The target, a HIT domain-containing protein: MDCLFCKIINGEVPAQVVYEDKSVLAFLDLFPSNPGHVLVVPKKHCENLLDASGEDLRSLISVIPKIATAALKSVECEGFNLAVNNGQVAGQVIPHLHFHIVPRIEGDGHELFHGTRAKVEDLEEIKEKLRRNLSA

The starting design, an 81-residue minibinder: MSEKVRKILERLNKAGEKSPRIRYVAESVSDIESEGELLYALTELKGMFAAGLIKIPPYSGKFTPEEKKLMEEAIEELENN

This is the structural model for those sequences.
Amino acid sequence: MDCLFCKIINGEVPAQVVYEDKSVLAFLDLFPSNPGHVLVVPKKHCENLLDASGEDLRSLISVIPKIATAALKSVECEGFNLAVNNGQVAGQVIPHLHFHIVPRIEGDGHELFHGTRAKVEDLEEIKEKLRRNLSA
Amino acid sequence: MSEKVRKILERLNKAGEKSPRIRYVAESVSDIESEGELLYALTELKGMFAAGLIKIPPYSGKFTPEEKKLMEEAIEELENN
Repeated sequence: MDCLFCKIINGEVPAQVVYEDKSVLAFLDLFPSNPGHVLVVPKKHCENLLDASGEDLRSLISVIPKIATAALKSVECEGFNLAVNNGQVAGQVIPHLHFHIVPRIEGDGHELFHGTRAKVEDLEEIKEKLRRNLSA
Repeated sequence: MSEKVRKILERLNKAGEKSPRIRYVAESVSDIESEGELLYALTELKGMFAAGLIKIPPYSGKFTPEEKKLMEEAIEELENN
């Protein structure tokens, strides 16, 4: 499979690596949203969060706080977003699971999710559907 | 700088004279000298345009079929060596 991030993991494509262990690689995003924007990836290829093994997910989440702390100290800011885009409609560009650590600065122009208040009956309908699909 | 990188950058610069989207690409990669770095950048840029992530006019919008073909050909050349 021609995966750009697999090529970065095996050293065929250069990247600015900031962390590596047996299961995880982290490197700087080439097109950062803010300074210190880090990508954290499993070394074993999987396309998105839904494809990842529980073991890989635990390996990723166990090191992310350390990497995020280092990023915040390095760029001298106090907050960050942890995000993962799953699927092209959600903005996933490279089909290899990657978490974004994006340091945030007041007024940096990046927007968060927001919406409008939903109707109770619509929420009740979705709740029922979700409960059915989660108990399958 | 490899001859392959030089030729790809020349093609991007030429196409960028008439395409704002390709001009964005060409300017983004103008100082890249290695095939690996260029592959990384072009693959990311192609995906960013396909996902609608470049929103600043005049660069916004999807690649035309001709622009997409140019990007795909460049990436394929970098992958096949």

The site was a largely hydrophobic surface of helix and loops, met by the binder's third helix. Binder Tyr40 lay against target Leu4, Ile8, Val13 and Leu30, with binder Thr43 also on Leu4. Binder Glu44, Leu45 and Met48 gathered around target Phe31, and Glu79, on the binder's fourth helix, formed a salt bridge with target Lys7. All structures and changes in binding were predicted by computation, and none was confirmed by measurement.

Each trial made substitutions in the best binder so far, called the parent sequence.

## Trial 1: Glu37Phe

Glu37, on the binder's third helix, only grazed target Pro14. With Glu37Phe present, the binder's hold was predicted to tighten, and the substitution was kept. The ring lay against target Pro14, Ala15 and Leu30, and binder Ala41 gained contact with target Phe31. This nonpolar loop surface probably suited a hydrophobic side chain better than a carboxylate, which is costly to shield from water.

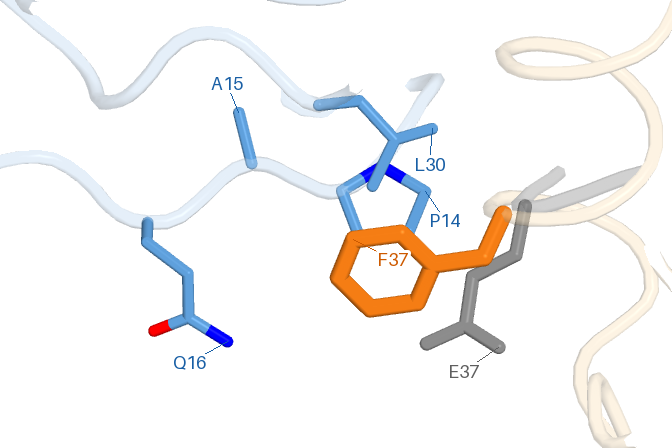
Glu37Phe, with the old side chain in gray, the new in orange, and target Pro14, Ala15, Gln16 and Leu30 in blue. These views use one predicted model apiece and draw its polar contacts as dashes; some don't hold up in repeat predictions, and the text doesn't count them.

## Trial 2: Phe37Met + Ala51Met

Phe37 covered target Pro14, Ala15 and Leu30, while Ala51, farther along the same helix, brushed target Gln88 and Val93. Predicted affinity was reduced, and the parent sequence stayed. Met51 reached target Gln88, Gly91 and Val93, but Met37 missed Ala15, and binder Glu79 lost its salt bridge. The losses may have outweighed the gains, though neither substitution was tested alone.

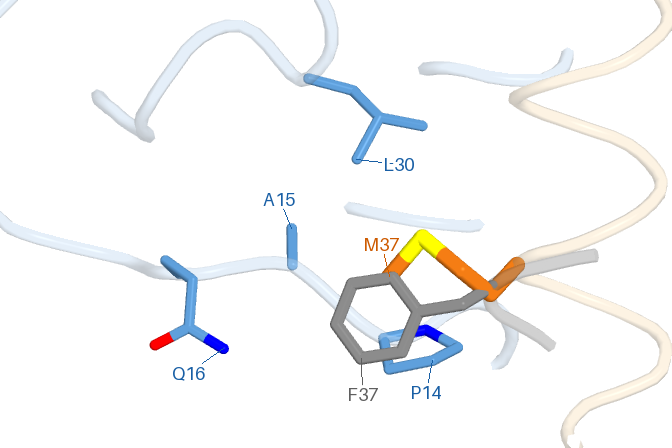
Phe37Met beside target Pro14, Ala15, Gln16 and Leu30.

## Trial 3: Phe37Ala + Leu45Val

Phe37 rested on the target's Pro14 patch, and Leu45 on target Phe31. Carrying both substitutions, the binder formed a far weaker predicted interaction than the parent sequence, and they were dropped. It could not be placed reliably on the target. Shortening two hydrophobic side chains together plausibly removed too much buried surface.

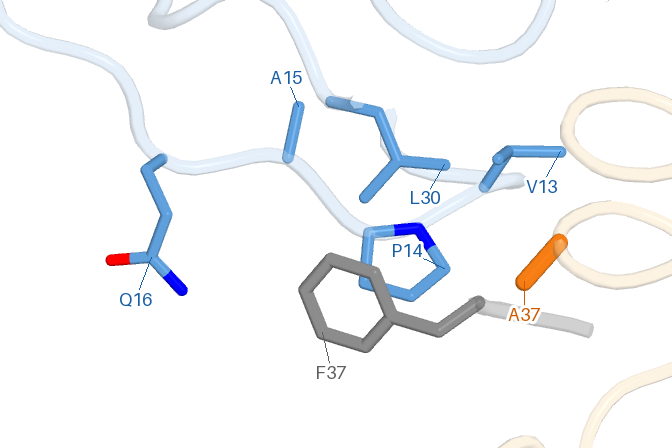
Phe37Ala with target Val13, Pro14, Ala15 and Leu30.

## Trial 4: Tyr40Ile + Gly47Arg

Tyr40 sat among target Leu4, Ile8, Val13 and Leu30, and Gly47, two turns along, just met target Val93. With this pair present, the modelled hold loosened greatly, and neither was kept. No dependable binding arrangement emerged. A long, charged arginine may have been hard to fit beside Val93, but Ile40 could also have contributed.

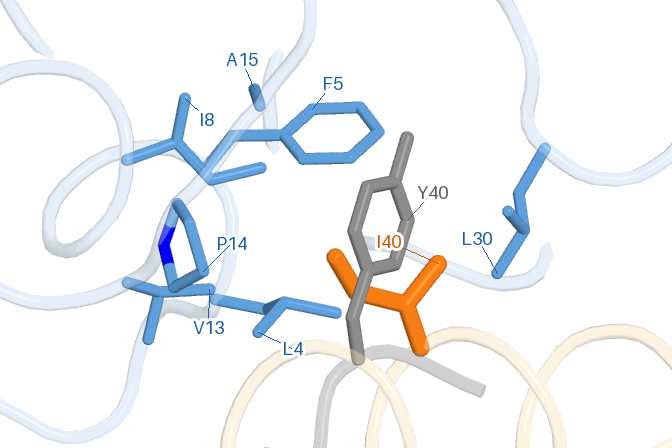
Tyr40Ile among target Leu4, Ile8, Val13 and Leu30.

## Trial 5: Ser28Asn + Ala51Val

Ser28, on the binder's second helix, had no lasting target contact, and Ala51 lightly touched target Gln88 and Val93. Computed affinity improved, and both substitutions joined the parent sequence. Val51 settled against Gln88, while Asn28 skimmed target Phe31. Valine's extra methyl groups may have filled a small gap, although the gain belongs to the pair.

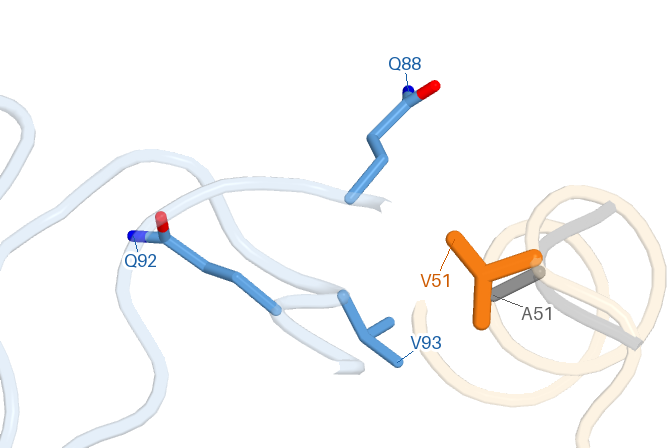
Ala51Val near target Gln88, Gln92 and Val93.

## Trial 6: Phe37Glu + Val51Glu

Phe37 lay over target Pro14, Ala15 and Leu30, and Val51 against target Gln88. Carrying two glutamates there, the binder had a much weaker predicted interaction than the parent sequence, which stood. Glu51 hydrogen-bonded to Gln88, but Glu37 kept only Pro14, and binder Glu79 parted from target Lys7. Returning charge to the nonpolar patch probably accounted for some of the loss, consistent with trial 1.

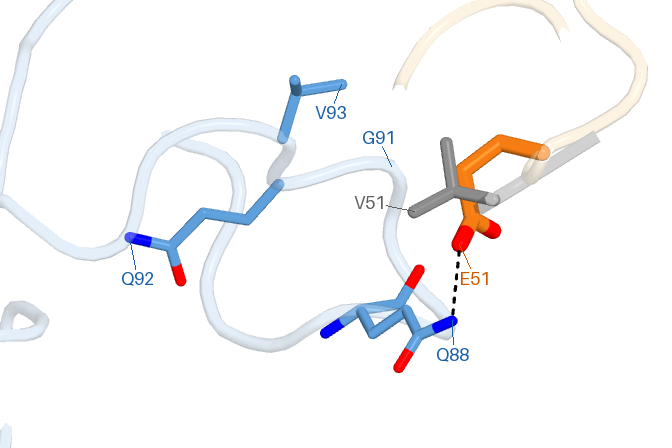
Val51Glu with target Gln88, Gly91, Gln92 and Val93.

## Trial 7: Val51Ser

Val51 leaned on Gln88, in a target helix. With serine in its place, the hold was predicted to loosen, so valine stayed. Ser51 scarcely reached Gln88, and binder Phe37 slipped off target Leu30. The small polar side chain likely offered too little surface to pack against the glutamine.

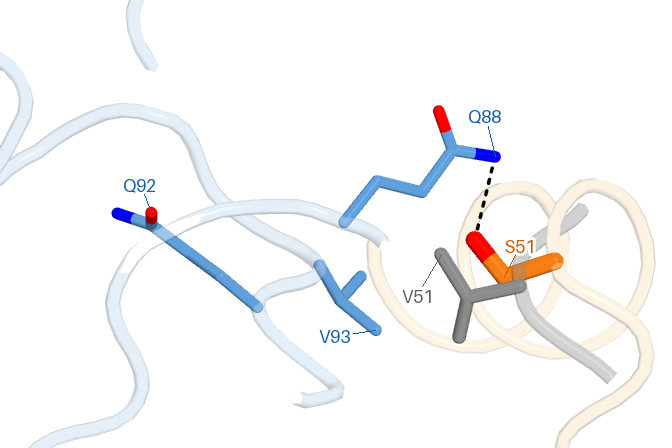
Val51Ser beside target Gln88, Gln92 and Val93.

## Trial 8: Leu39His

Leu39, on the binder's third helix, made glancing contact with target Val13. Predicted affinity fell after Leu39His, and leucine was retained. His39 actually packed more fully against Val13, so the contacts did not explain the result. Partly burying a polar ring beside a valine may have carried a cost.

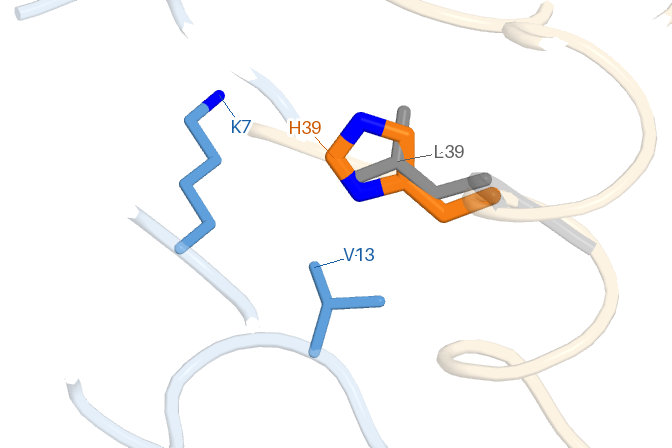
Leu39His near target Lys7 and Val13.

## Trial 9: Tyr40Trp

Tyr40 occupied the surface formed by target Leu4, Ile8, Val13 and Leu30. Carrying tryptophan, the binder formed a modelled interaction that roughly matched that of the parent sequence, which was kept. The indole preserved those contacts and added target Ala15 and Phe27. However, binder Glu44 left target Ile94 and lay near target Asp29, where repulsion between like charges may have offset any benefit.

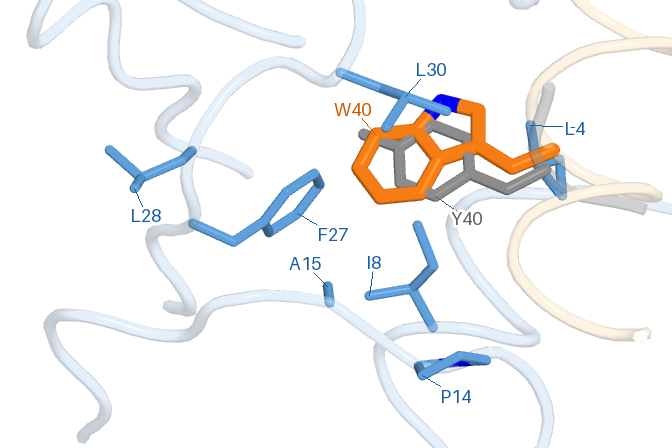
Tyr40Trp among target Leu4, Ile8, Ala15, Phe27 and Leu30.

## Trial 10: Tyr40Val

The same tyrosine, spanning target Leu4, Ile8, Val13 and Leu30, became valine. The predicted hold stayed about level, and tyrosine remained. Val40 kept all but Ile8, binder Phe37 lost target Leu30, and binder Glu44 again traded target Ile94 for proximity to Asp29. These losses made the even result hard to explain, but an aromatic ring was apparently dispensable here.

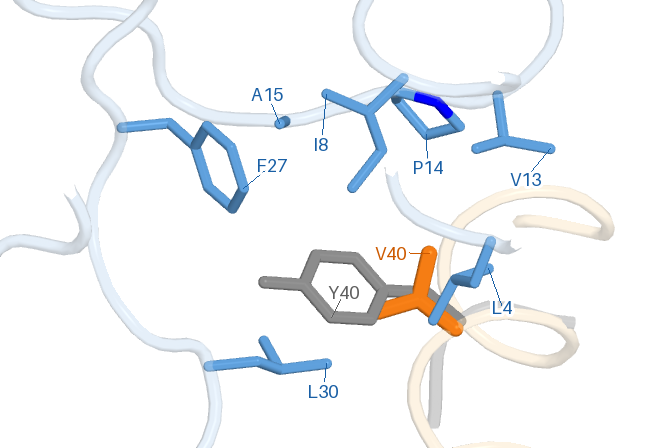
Tyr40Val with target Leu4, Ile8, Val13 and Leu30.

## Trial 11: Val51His + Glu79Asp

Val51 contacted target Gln88, and Glu79 paired with target Lys7. Computed affinity was reduced after these substitutions, and both were discarded. His51 packed against Gln88 and hydrogen-bonded to it, whereas Asp79 had no persistent partner. Aspartate was probably too short to keep the salt bridge, though its effect could not be separated from the histidine's.

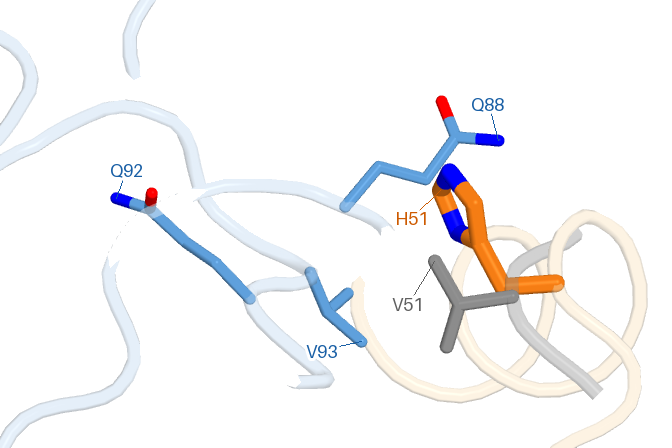
Val51His beside target Gln88, Gln92 and Val93.

## Trial 12: Gly47Val

Gly47 lay just within reach of Val93, in a target loop. Carrying valine there, the binder formed a far weaker predicted interaction than the parent sequence, so glycine stayed. Val47 pressed on Val93, but binder Ala41 lost target Phe31 and binder Glu44 approached target Asp29. Added bulk may have shifted the helix off its seat, which would also fit the arginine in trial 4.

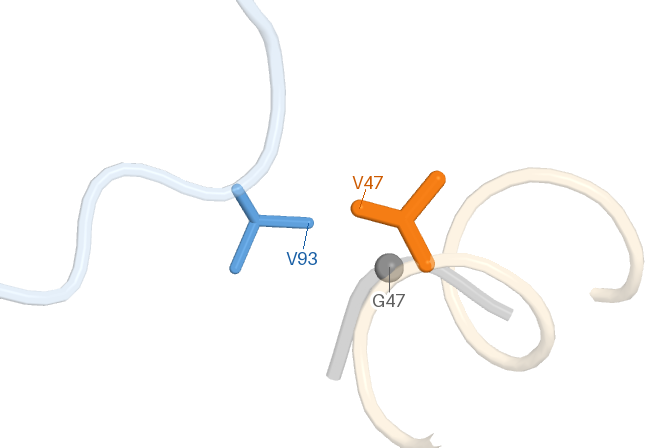
Gly47Val next to target Val93.

## Trial 13: Ser34Gln + Phe37Trp

Ser34, in a binder loop, brushed target Pro14, while Phe37 covered that proline along with target Ala15 and Leu30. With both enlarged, the hold was predicted to loosen sharply, and the pair was dropped. The binder's position was too uncertain to assign contacts. Crowding around Pro14 is one possibility, and either substitution could have caused it.

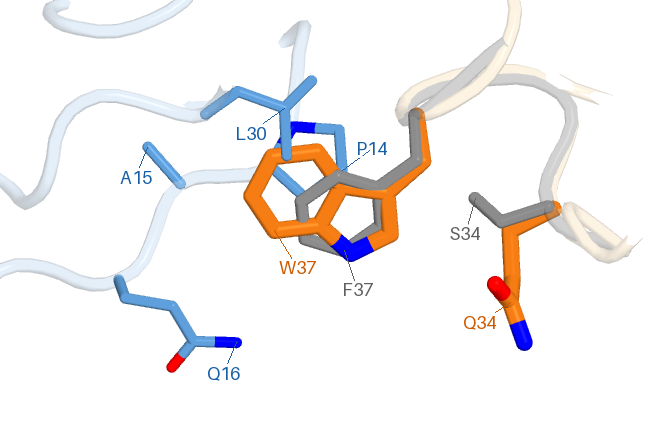
Ser34Gln + Phe37Trp laid onto the parent sequence's pose, with target Pro14, Ala15, Gln16 and Leu30.

## Trial 14: Tyr40Leu

Tyr40 bridged the target's helical Leu4 and Ile8 and its loop residues Val13 and Leu30. Predicted affinity after Tyr40Leu was greatly reduced, leaving the parent sequence in place. Leu40 missed Val13, which tyrosine, tryptophan and valine had all reached. Binder Phe37 also lost target Leu30, but that had been tolerated in trial 10. Side-chain shape may have mattered, although the contacts hardly accounted for so large a drop.

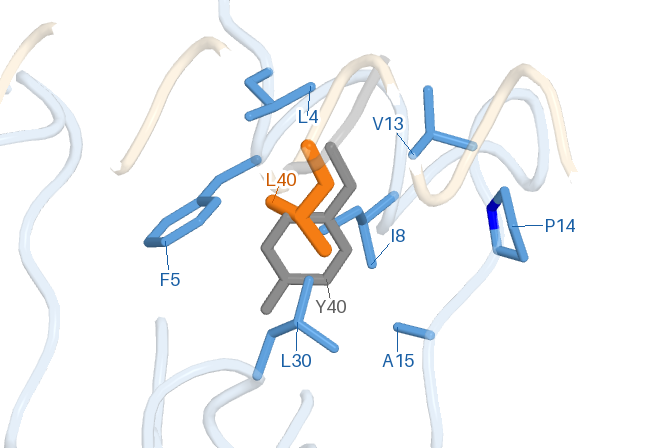
Tyr40Leu among target Leu4, Ile8, Val13 and Leu30.

## Trial 15: Glu44Met

Glu44, midway along the binder's contact helix, lay against target Phe31 and Ile94. Carrying methionine, the binder formed a stronger predicted interaction than the parent sequence, and the substitution was adopted. Met44 retained those neighbours and added target Leu4 and Val93. A flexible, uncharged chain probably fitted these hydrophobic surroundings better, and it removed a charge that could stray toward target Asp29.

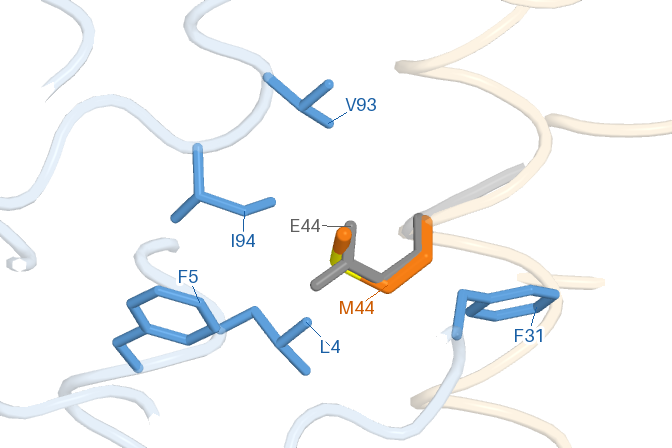
Glu44Met with target Leu4, Phe31, Val93 and Ile94.

## Trial 16: Phe37Ile

Phe37 still rested on target Pro14, Ala15 and Leu30. With isoleucine present, the modelled hold was essentially unchanged, and phenylalanine was retained. Ile37 only skimmed Pro14 and Leu30. That such light contact sufficed suggests that the gain in trial 1 owed more to replacing a charge with a hydrophobic group than to the ring itself.

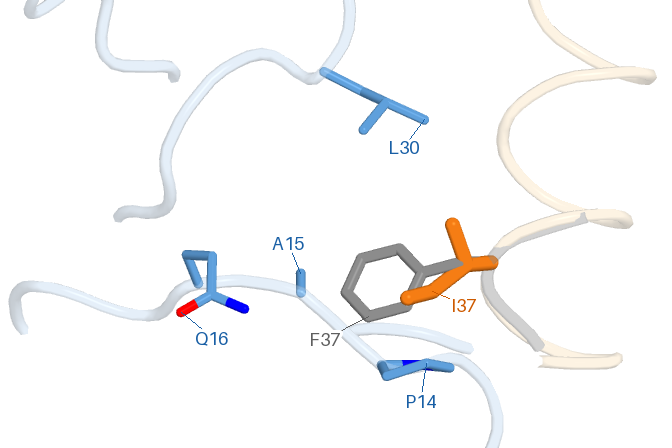
Phe37Ile beside target Pro14, Ala15, Gln16 and Leu30.

## The final design

The best design carried Ser28Asn + Glu37Phe + Glu44Met + Ala51Val. It was predicted to bind far better than the starting design, through a confidently modelled interface.

Its sequence: MSEKVRKILERLNKAGEKSPRIRYVAENVSDIESEGFLLYALTMLKGMFAVGLIKIPPYSGKFTPEEKKLMEEAIEELENN

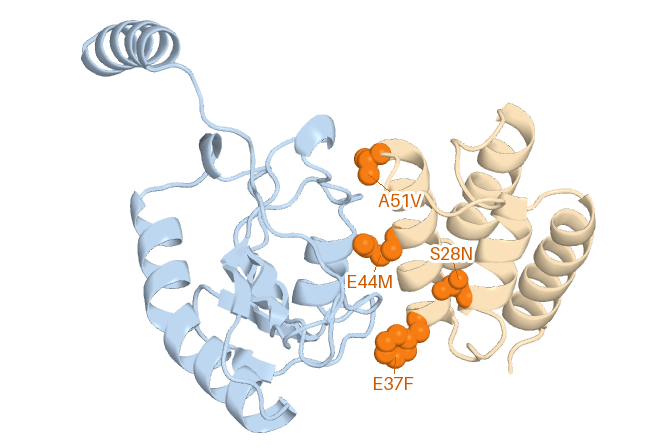
The whole final complex, with the target in pale blue, the binder in pale orange and the side chains that differ from the start as orange spheres.

## What this target wants from a binder

The predictions favored a helix with a mostly hydrophobic face, carried by binder positions 37, 40 and 44 and supported by Leu39, Ala41, Thr43, Leu45 and Met48. The clearest preferences were for nonpolar side chains in place of glutamate: phenylalanine or isoleucine at 37, over target Pro14 and Leu30, and methionine at 44, against target Leu4, Phe31, Val93 and Ile94. Position 40 accepted tyrosine, tryptophan or valine, each reaching target Val13. At 51, valine was preferred to serine against target Gln88. Binder Glu79 reached target Lys7 where aspartate did not, though neither its contribution nor that of binder Asn28 was isolated.

The predictions argued against bulk at binder Gly47, leucine at 40 and histidine at 39. Alanine, methionine or tryptophan at 37, and methionine, glutamate or histidine at 51, appeared only in unfavorable pairs, so the case for avoiding them is less certain.